# Reshaping a Nanobody Surface Against a Bacterial HPt Domain

The target is an HPt domain-containing protein from Persicobacter, and the shown sequence may be only one domain of it. HPt domains typically pass phosphate groups along bacterial signaling pathways.

Target sequence: MIEKNTVRMIQPHSTITAPIQPNHFNIHLKLDRFCEEDLSLKKELTHLYRKSFIDFQMSFGNFLANKDYEAFRFLNHKLYSSFELLELHELKKTMSEAMEWFKDGNFDPAVQKELCQRVEKMCRQIIYELDQISQ

Starting nanobody: QVQLQESGGGLVQSGGSLRLSCAASRNISILKRAGWYRQAPGNQRELVASISSGGSTTYVDSVKGRFTISRDIAENTVYLQMNSLNPEDTAVYYCKGVEIRGLDVTPYWGKGTQVTVSS

Folding the sequences together gives this model.
């Protein structure tokens, strides 16, 4: 296999996708608390957040691979209220670590890979929990 | 920022009617959803009725056929018409609005108005 400056998001052969947990982030509880029995609002927010986290999952790795600090800052800013409403403390911490990776300017590839793996894992879990609400 | 102010509460006899008003400080068309909640002493706050920006309405079963939620954009007001009131409707009634701008979801609450239904 020939690799020429290609960023790989998936490790071959020995990579085991982390198990999906039914309610690791408890997204349904956060939405229930905010929506307070308004099921139409809950449905609308579930759709809004599902779309936004799919977009986030697709964008994060590209911004780091391209060293695009401004796009990363914009993405982080755009999602801030979502992180707060859903109480996504682990993801907020990961975004802070990514910010530091950009700011120190070394662009350590091992740190980049680890950050992308964490974001991928968390987004898969968040999207799964949102999908369970939609069904 | 949107400020919501309820009015129209009071004391009414069983079988009577009241109309609650929720005046907004800004054009209510910015609210993706508006609704009425109520809370009786010792109980959790519960949804009574909601209306979407498109006009779709939702009601809790205990008020269907008796209560009507509506919006008047020209008056910048959300209404709750309450007919055939009974003592179980006694509560503080709160107006709620939800603004959605991109991914920013902001709730607004009024301070509440008391509704008391006597037997």
């Amino acid at each position: 296999m020939i690799e020429k400056n290609t960023v790989r998001m998936i490790q071959p052969h020995s990579t085991i996708t982390a198990p999906i947990q039914p309610n690791h982030f408890n997204i349904h509880l956060k939405l229930d608390r905010f929506c307070e029995e308004d099921l139409s609002l809950k449905k609308e927010l579930t759709h809004l957040y599902r779309k936004s986290f799919i977009d986030f999952q697709m964008s994060f790795g590209n911004f780091l691979a391209n060293k695009d600090y401004e796009a990363f800052r914009f993405l982080n800013h755009k999602l801030y209220s979502s992180f707060e409403l859903l109480e996504l403390h682990e993801l907020k911490k990961t975004m802070s670590e990514a910010m530091e990776w950009f700011k120190d300017g070394n662009f350590d590839p091992a740190v980049q890979k680890e950050l992308c793996q964490r974001v991928e894992k968390m987004c898969r879990q968040i999207i799964y929990e949102l999908d369970q609400i939609s069904q | 920022q949107v400020q919501l102010q309820e009015s129209g509460g009071g004391l009414v006899q069983s079988g009577g009617s009241l109309r609650l008003s929720c005046a907004a400080s800004r054009n209510i068309s910015i609210l993706k959803r508006a609704g009425w909640y109520r809370q009786a002493p010792g109980n959790q706050r519960e949804l009574v009725a909601s209306i979407s920006s498109g006009g779709s309405t939702t009601y809790v079963d205990s008020v269907k056929g008796r209560f009507t939620i509506s919006r008047d954009i020209a008056e910048n007001t959300v209404y709750l018409q309450m007919n055939s009131l009974n003592p179980e409707d006694t509560a503080v009634y709160y107006c709620k609005g939800v603004e959605i701008r991109g991914l920013d979801v902001t709730p607004y609450w009024g301070k509440g108005t008391q509704v008391t239904v006597s037997s």

Residues are numbered sequentially along each chain, not by an antibody scheme. Every structure, contact and outcome below is a computational inference, not an experimental observation.

The site is mostly helical. Its greasy part includes the target's F34, L41, L45, L48, L79 and L85, while E36, E37, D38 and E44 make one side acidic. In the starting model, the binder's K32 and R33 (CDR1) and R45 (framework) formed salt bridges with E44, D38 and E36. From CDR3, V98, L103, V105 and P107 covered greasy surface, and D104 H-bonded to S81. The framework residues Y37, L47 and W109 lay against the acidic loop.

Each trial altered the current lead, meaning the best design so far.

## 1. R33L

R33, in CDR1, packed against the target's D38 and L41 and formed a salt bridge with D38. The substitution put leucine there.

R33L appeared inconsequential for binding in the predictions, so the current lead kept R33. L33 rested on L41 and E44 instead. Nearby, K32 lost its packing and salt bridge with E44, while S53 gained an H-bond to it. Leucine's greasy contact may have roughly offset the lost charge pairing.

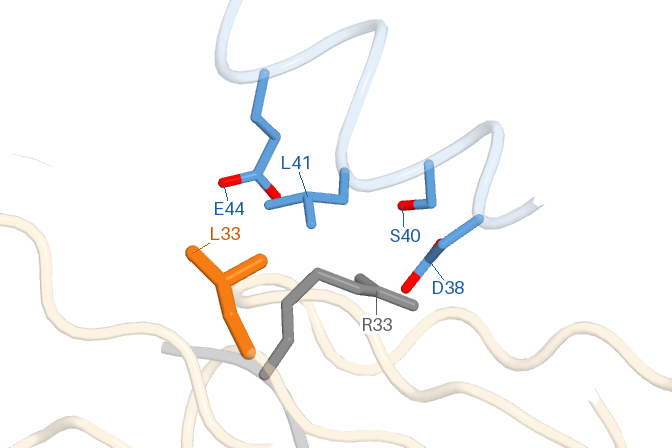
Close-up of R33L, with the old side chain in gray, the new one in orange and the target's D38, S40, L41 and E44 in blue. Each close-up shows one of several predicted models, with close polar atoms joined by dashes; only those that persist from model to model count as bonds in the text.

## 2. G102V

G102, in CDR3, made only slight contact with the target's L48. Valine replaced it.

After G102V, the binder was predicted to hold on to the target far more loosely than the current lead did, and G102 stayed. V102 merely grazed K78. V98 and I100 gained packing on F34 and L45, but R33 lost its packing on D38 and L103 its packing on L48. Glycine is unusually flexible, so a side chain here may have constrained the loop.

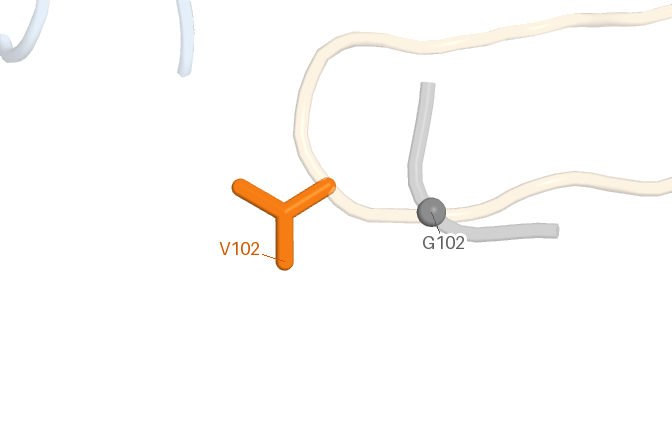
Close-up of G102V, where no target residue is close enough to be drawn.

## 3. S50Y and V98M

S50, in CDR2, sat at the edge of contact with the target's D38, and V98, in CDR3, packed on L41. Tyrosine and methionine took their places together.

Once both substitutions were made, the binder was expected to grip the target far more loosely than the current lead did. Neither was kept. The model gave no reliable placement for the new side chains, so contacts cannot explain the drop. Both are larger than the originals, and crowding is one possibility, but the pair cannot be separated.

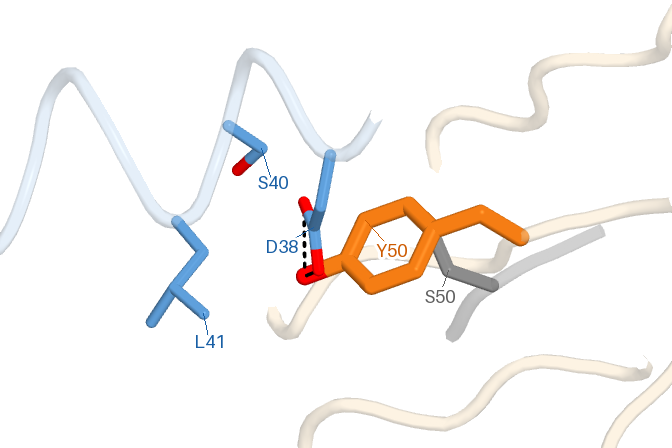
Close-up of S50Y near the target's D38, S40 and L41.

## 4. V98W

This trial changed V98 alone, swapping the small side chain on L41 for a large aromatic one.

With V98W, the binder appeared, by prediction, to bind the target much less tightly, and V98 remained. W98 touched both F34 and L41, and new salt bridges joined R33 to E44 and K96 to E36. However, K32 lost its packing and salt bridge with E44, and R33 its packing on D38. Tryptophan's bulk may have disturbed the neighboring contacts more than its own packing repaid.

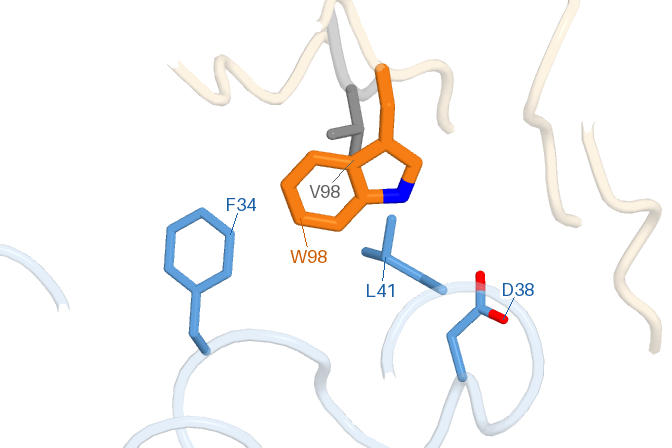
Close-up of V98W beside the target's F34, D38 and L41.

## 5. G102Y and P107L

G102 still only skimmed L48, while P107, also in CDR3, packed on the target's F34. The substitutions brought in tyrosine and leucine.

A note on G102Y with P107L: the pair was predicted to weaken affinity for the target, and the current lead stood. Y102 packed on K78 and H-bonded to it, and L107 still covered F34. K96, though, lost its H-bond to the backbone of F34. That loss may have contributed, but the trial does not show which substitution was responsible.

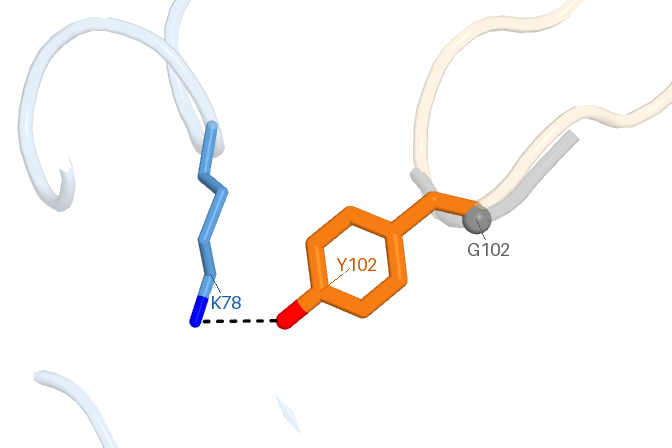
Close-up of G102Y at the target's K78.

## 6. L103I

L103, in CDR3, packed on the target's L48, S52, K78 and L79, and its backbone H-bonded to S81. Isoleucine is the same size but branches closer to the backbone.

L103I was flagged as probably looser than the current lead, a computed result that left L103 in place. I103 kept all four packing contacts but lost the backbone H-bond to S81. Y37 also lost its H-bond to the backbone of E36, while V98 gained packing on F34. The changed branching may have fitted less well, since greasiness and size were unchanged.

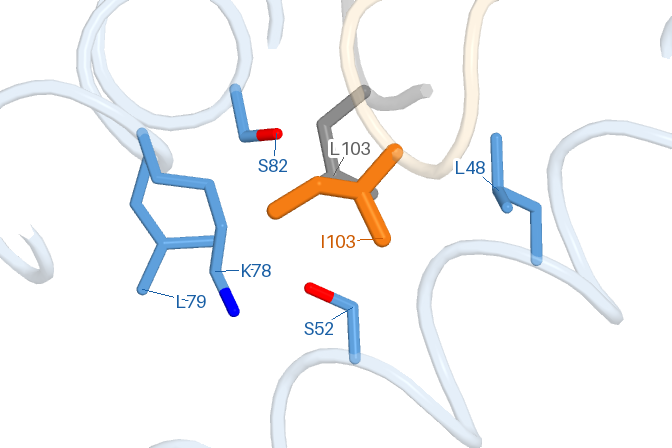
Close-up of L103I among the target's L48, S52, K78, L79 and S82.

## 7. P107G

Here P107, which packed on the target's F34, was replaced by glycine, the smallest residue.

P107G appeared beneficial to binding in the predictions and was carried forward into a new current lead. G107 itself only grazed F34, but V98 now packed there as well as on L41. Removing the rigid proline ring may have let the loop settle differently, though the contacts alone do not settle the matter.

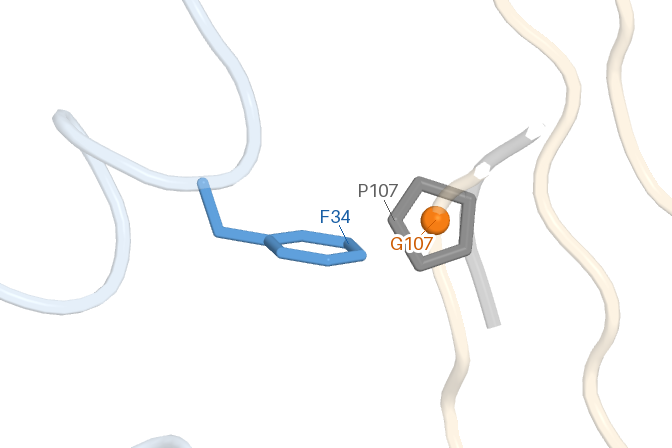
Close-up of P107G at the target's F34.

## 8. K32H, L103P and G107E

K32, in CDR1, packed on the target's E44 and formed a salt bridge with it. L103 filled its greasy pocket, and G107 lay close to F34. Histidine, proline and glutamate replaced them.

After these three changes, the binder was modelled as holding on to the target far more loosely than the current lead did, and none was kept. H32 kept E44 through packing and an H-bond, and R33 gained a salt bridge there. P103 lost L48 and S52, its backbone H-bond moving to S82. E107 packed on F34, but Y37 lost its H-bond to the backbone of E36. Proline's smaller greasy surface may have hurt, though three changes came together.

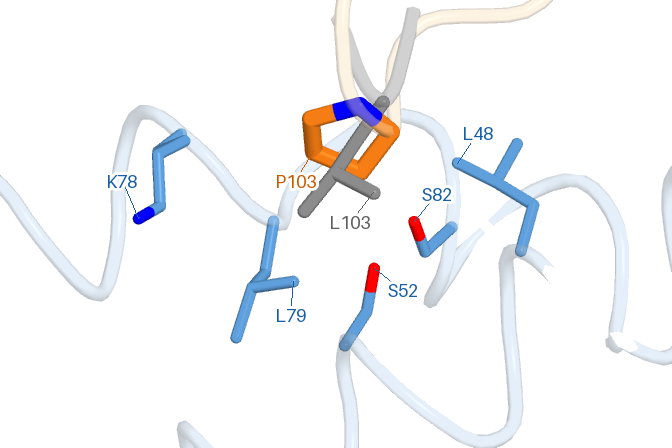
Close-up of L103P among the target's L48, S52, K78, L79 and S82.

## 9. R33Y and G107A

R33 still paired with the target's D38 and packed on L41, while G107 brushed F34. Tyrosine and alanine were substituted together.

Once they were in, the binder was predicted to grip the target more tightly than the current lead did, so both were carried forward. Y33 packed on S40, L41 and E44 and H-bonded to S40, its backbone and E44. A107 packed on F34, and I100 gained packing on E44. Tyrosine can combine aromatic packing with H-bonding, which may have helped, but the gain belongs to the pair.

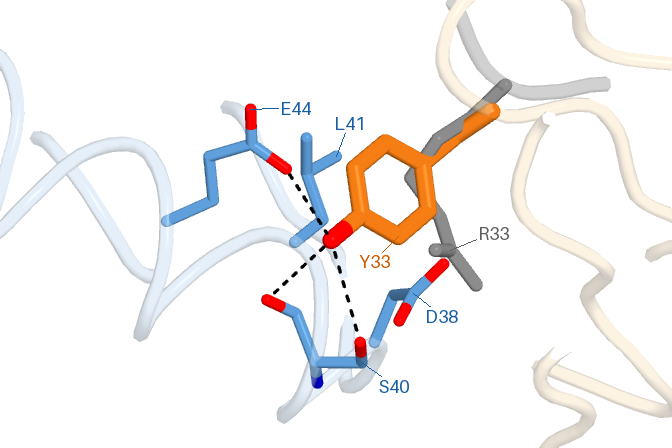
Close-up of R33Y with the target's D38, S40, L41 and E44.

## 10. K96Y and L103W

K96, in CDR3, H-bonded to the backbone of the target's F34. L103 packed across L48, S52, K78 and L79, with its backbone H-bonded to S81. Both became large aromatics.

With K96Y and L103W, the binder appeared, by computation, to bind the target much less tightly, and the current lead was unchanged. Neither new side chain could be placed reliably, so there are no new contacts to read. Tryptophan may be too large for leucine's space, but K96Y could also have contributed.

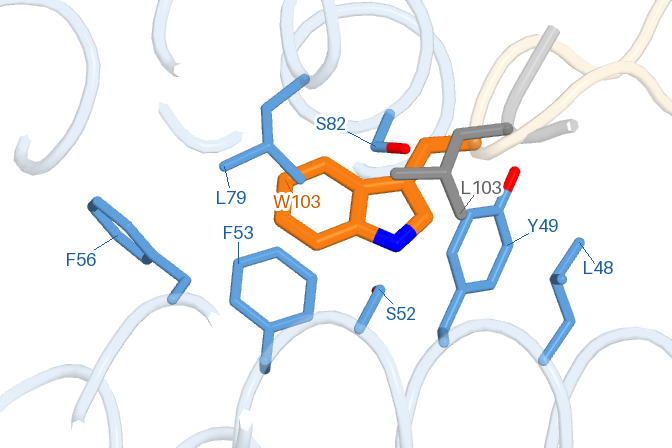
Close-up of L103W laid onto the earlier design's pose, with the target's L48, Y49, S52, F53, F56, L79 and S82.

## 11. I100V

I100, in CDR3, packed on the target's E44. Valine is also greasy, but slightly smaller.

A note on I100V: it was predicted to weaken affinity for the target, so I100 stayed. V100 lost the packing on E44 and was left with a marginal touch on L48, while the backbone of L103 gained an H-bond to S82. The shorter side chain probably reached less of the surface.

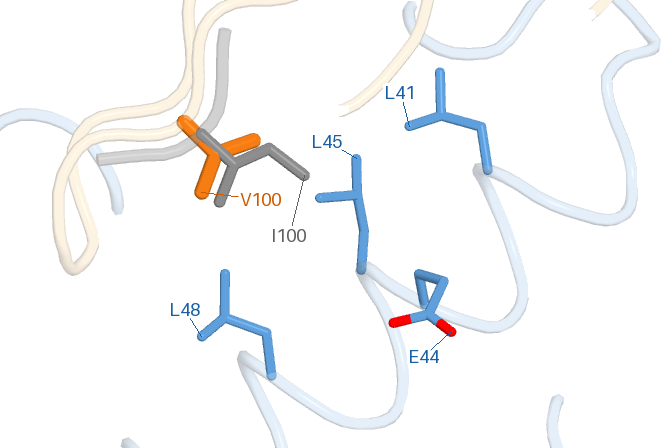
Close-up of I100V near the target's L41, E44, L45 and L48.

## 12. V105Q

V105, in CDR3, packed on three greasy target residues, F34, L45 and L85. Glutamine brought a longer, polar side chain.

V105Q was flagged as probably looser than the current lead, again by prediction, and V105 was retained. Q105 packed on F34 and Y49 and H-bonded to Y49, but gave up L45 and L85. I100 also lost its packing on E44, and L103 its backbone H-bond to S81. A polar group is a poor match for a greasy patch, and one new H-bond may not have compensated.

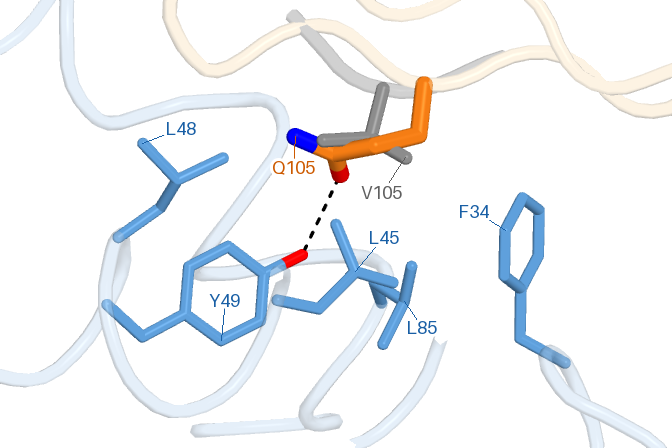
Close-up of V105Q with the target's F34, L45, L48, Y49 and L85.

## 13. Y33M, G102A and T106F

Y33 packed on the target's S40, L41 and E44 and H-bonded to S40 and E44. G102 and T106, both in CDR3, made slight contact with L48 and F34. Methionine, alanine and phenylalanine replaced them.

The trio appeared strongly detrimental to binding in the predictions, and the current lead kept all three originals. M33 packed only on L41, while A102 and F106 added little. V98 lost F34, and I100 lost E44. Methionine lacks tyrosine's hydroxyl, which may explain part of the drop, but the three effects cannot be separated.

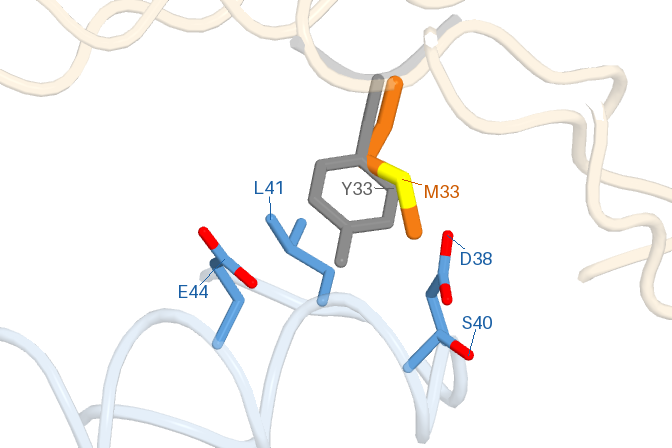
Close-up of Y33M with the target's D38, S40, L41 and E44.

## 14. Y33I and V98L

Y33 had the same packing and H-bonds at S40, L41 and E44, and V98 packed on the target's F34 and L41. Isoleucine and leucine, both greasy, were tried together.

After Y33I and V98L, the binder was predicted to hold on to the target far more loosely than the current lead did, and neither was adopted. The new side chains had no dependable placement, so the contacts offer no explanation. Isoleucine cannot supply tyrosine's H-bonds, which may have mattered, though V98L may have contributed too.

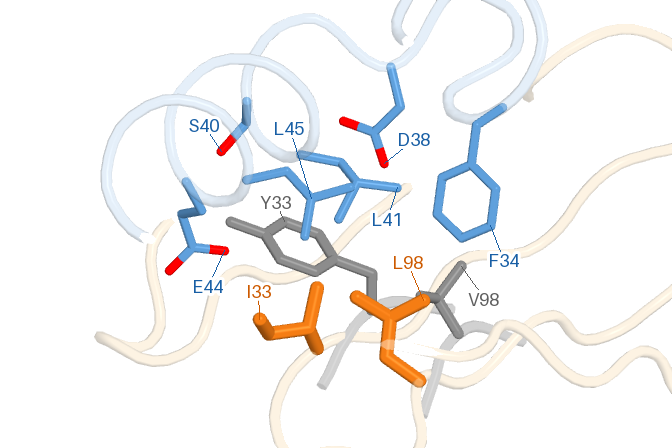
Close-up of Y33I and V98L with the target's F34, D38, S40, L41, E44 and L45.

## 15. K32R, A34V and T58Q

K32 packed on the target's E44 and formed a salt bridge with it. A34, in CDR1, had no steady contact with the target, and T58, in CDR2, just met S40. Arginine, valine and glutamine took over.

Once all three were made, the binder was expected to grip the target more tightly than the current lead did, and all were carried forward. R32 kept the packing and salt bridge at E44, V34 still had no steady contact, and Q58 H-bonded to the backbone of L39. Y33 lost its H-bond to S40 but not the one to its backbone. Q58's longer polar side chain may have helped, though the gain is shared.

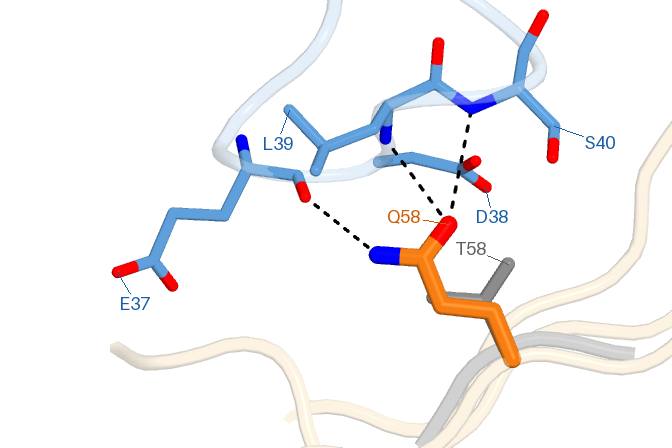
Close-up of T58Q with the target's E37, D38, L39 and S40.

## 16. R32Y

R32 packed on the target's E44 and held it in a salt bridge. Tyrosine replaced that positive charge with a neutral aromatic.

With R32Y, the binder appeared, by prediction, to bind the target much less tightly, and R32 stayed. Y32 still packed on E44 and H-bonded to it, but Y33 lost its own H-bond there. K96 gained a salt bridge with E36. Losing the positive charge opposite an acidic residue is the likeliest reason.

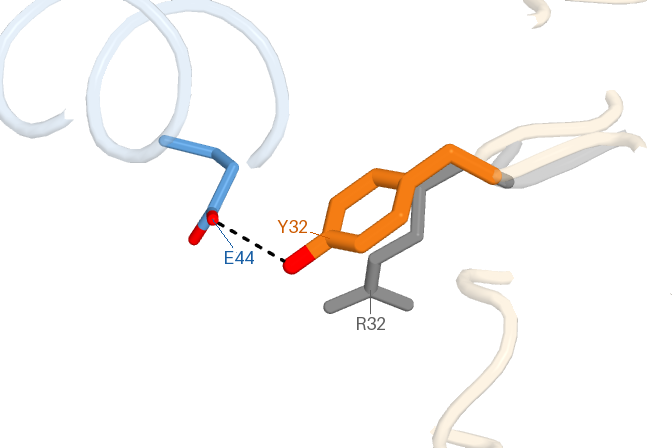
Close-up of R32Y at the target's E44.

## The final design

The overall best was the lead from trial 15, carrying K32R, R33Y, A34V, T58Q and P107A relative to the start. It was predicted to bind far better than the starting design.

Final nanobody: QVQLQESGGGLVQSGGSLRLSCAASRNISILRYVGWYRQAPGNQRELVASISSGGSTQYVDSVKGRFTISRDIAENTVYLQMNSLNPEDTAVYYCKGVEIRGLDVTAYWGKGTQVTVSS

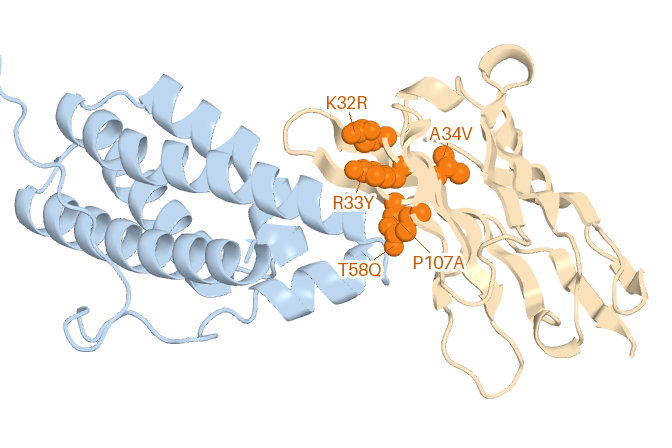
The whole final complex, with the target in pale blue, the binder in pale orange and the side chains that differ from the start as orange spheres.

## What this target wants from a binder

The predictions favor a positive charge at binder position 32, facing the target's E44. Lysine and arginine both served, while tyrosine alone was much worse. At position 33, they favor tyrosine, which packs on L41 and reaches S40 and E44 with H-bonds. Arginine and leucine ranked alike there, and the support for tyrosine comes from combined changes.

In CDR3, the greasy contacts call for close fit. The predictions favor leucine at 103, isoleucine at 100 and valine at 105, against the pocket around L45, L48, L79 and L85. Valine at 98 suits F34 and L41, and tryptophan there was much worse. Glycine at 102 is best left alone: valine was much worse, and the combinations that changed it also lost ground. At 107, a small residue is favored, with glycine beating proline and alanine retained as part of a winning pair.

Glutamine at 58 may add a useful H-bond to the backbone of L39, though it was never tested alone. The framework contacts of Y37, R45, L47 and W109 with the acidic loop persisted in the final model and seem worth preserving. What the predictions warn against is extra bulk in tight CDR3 positions, polar groups over the greasy patch, and loss of the positive charge facing E44.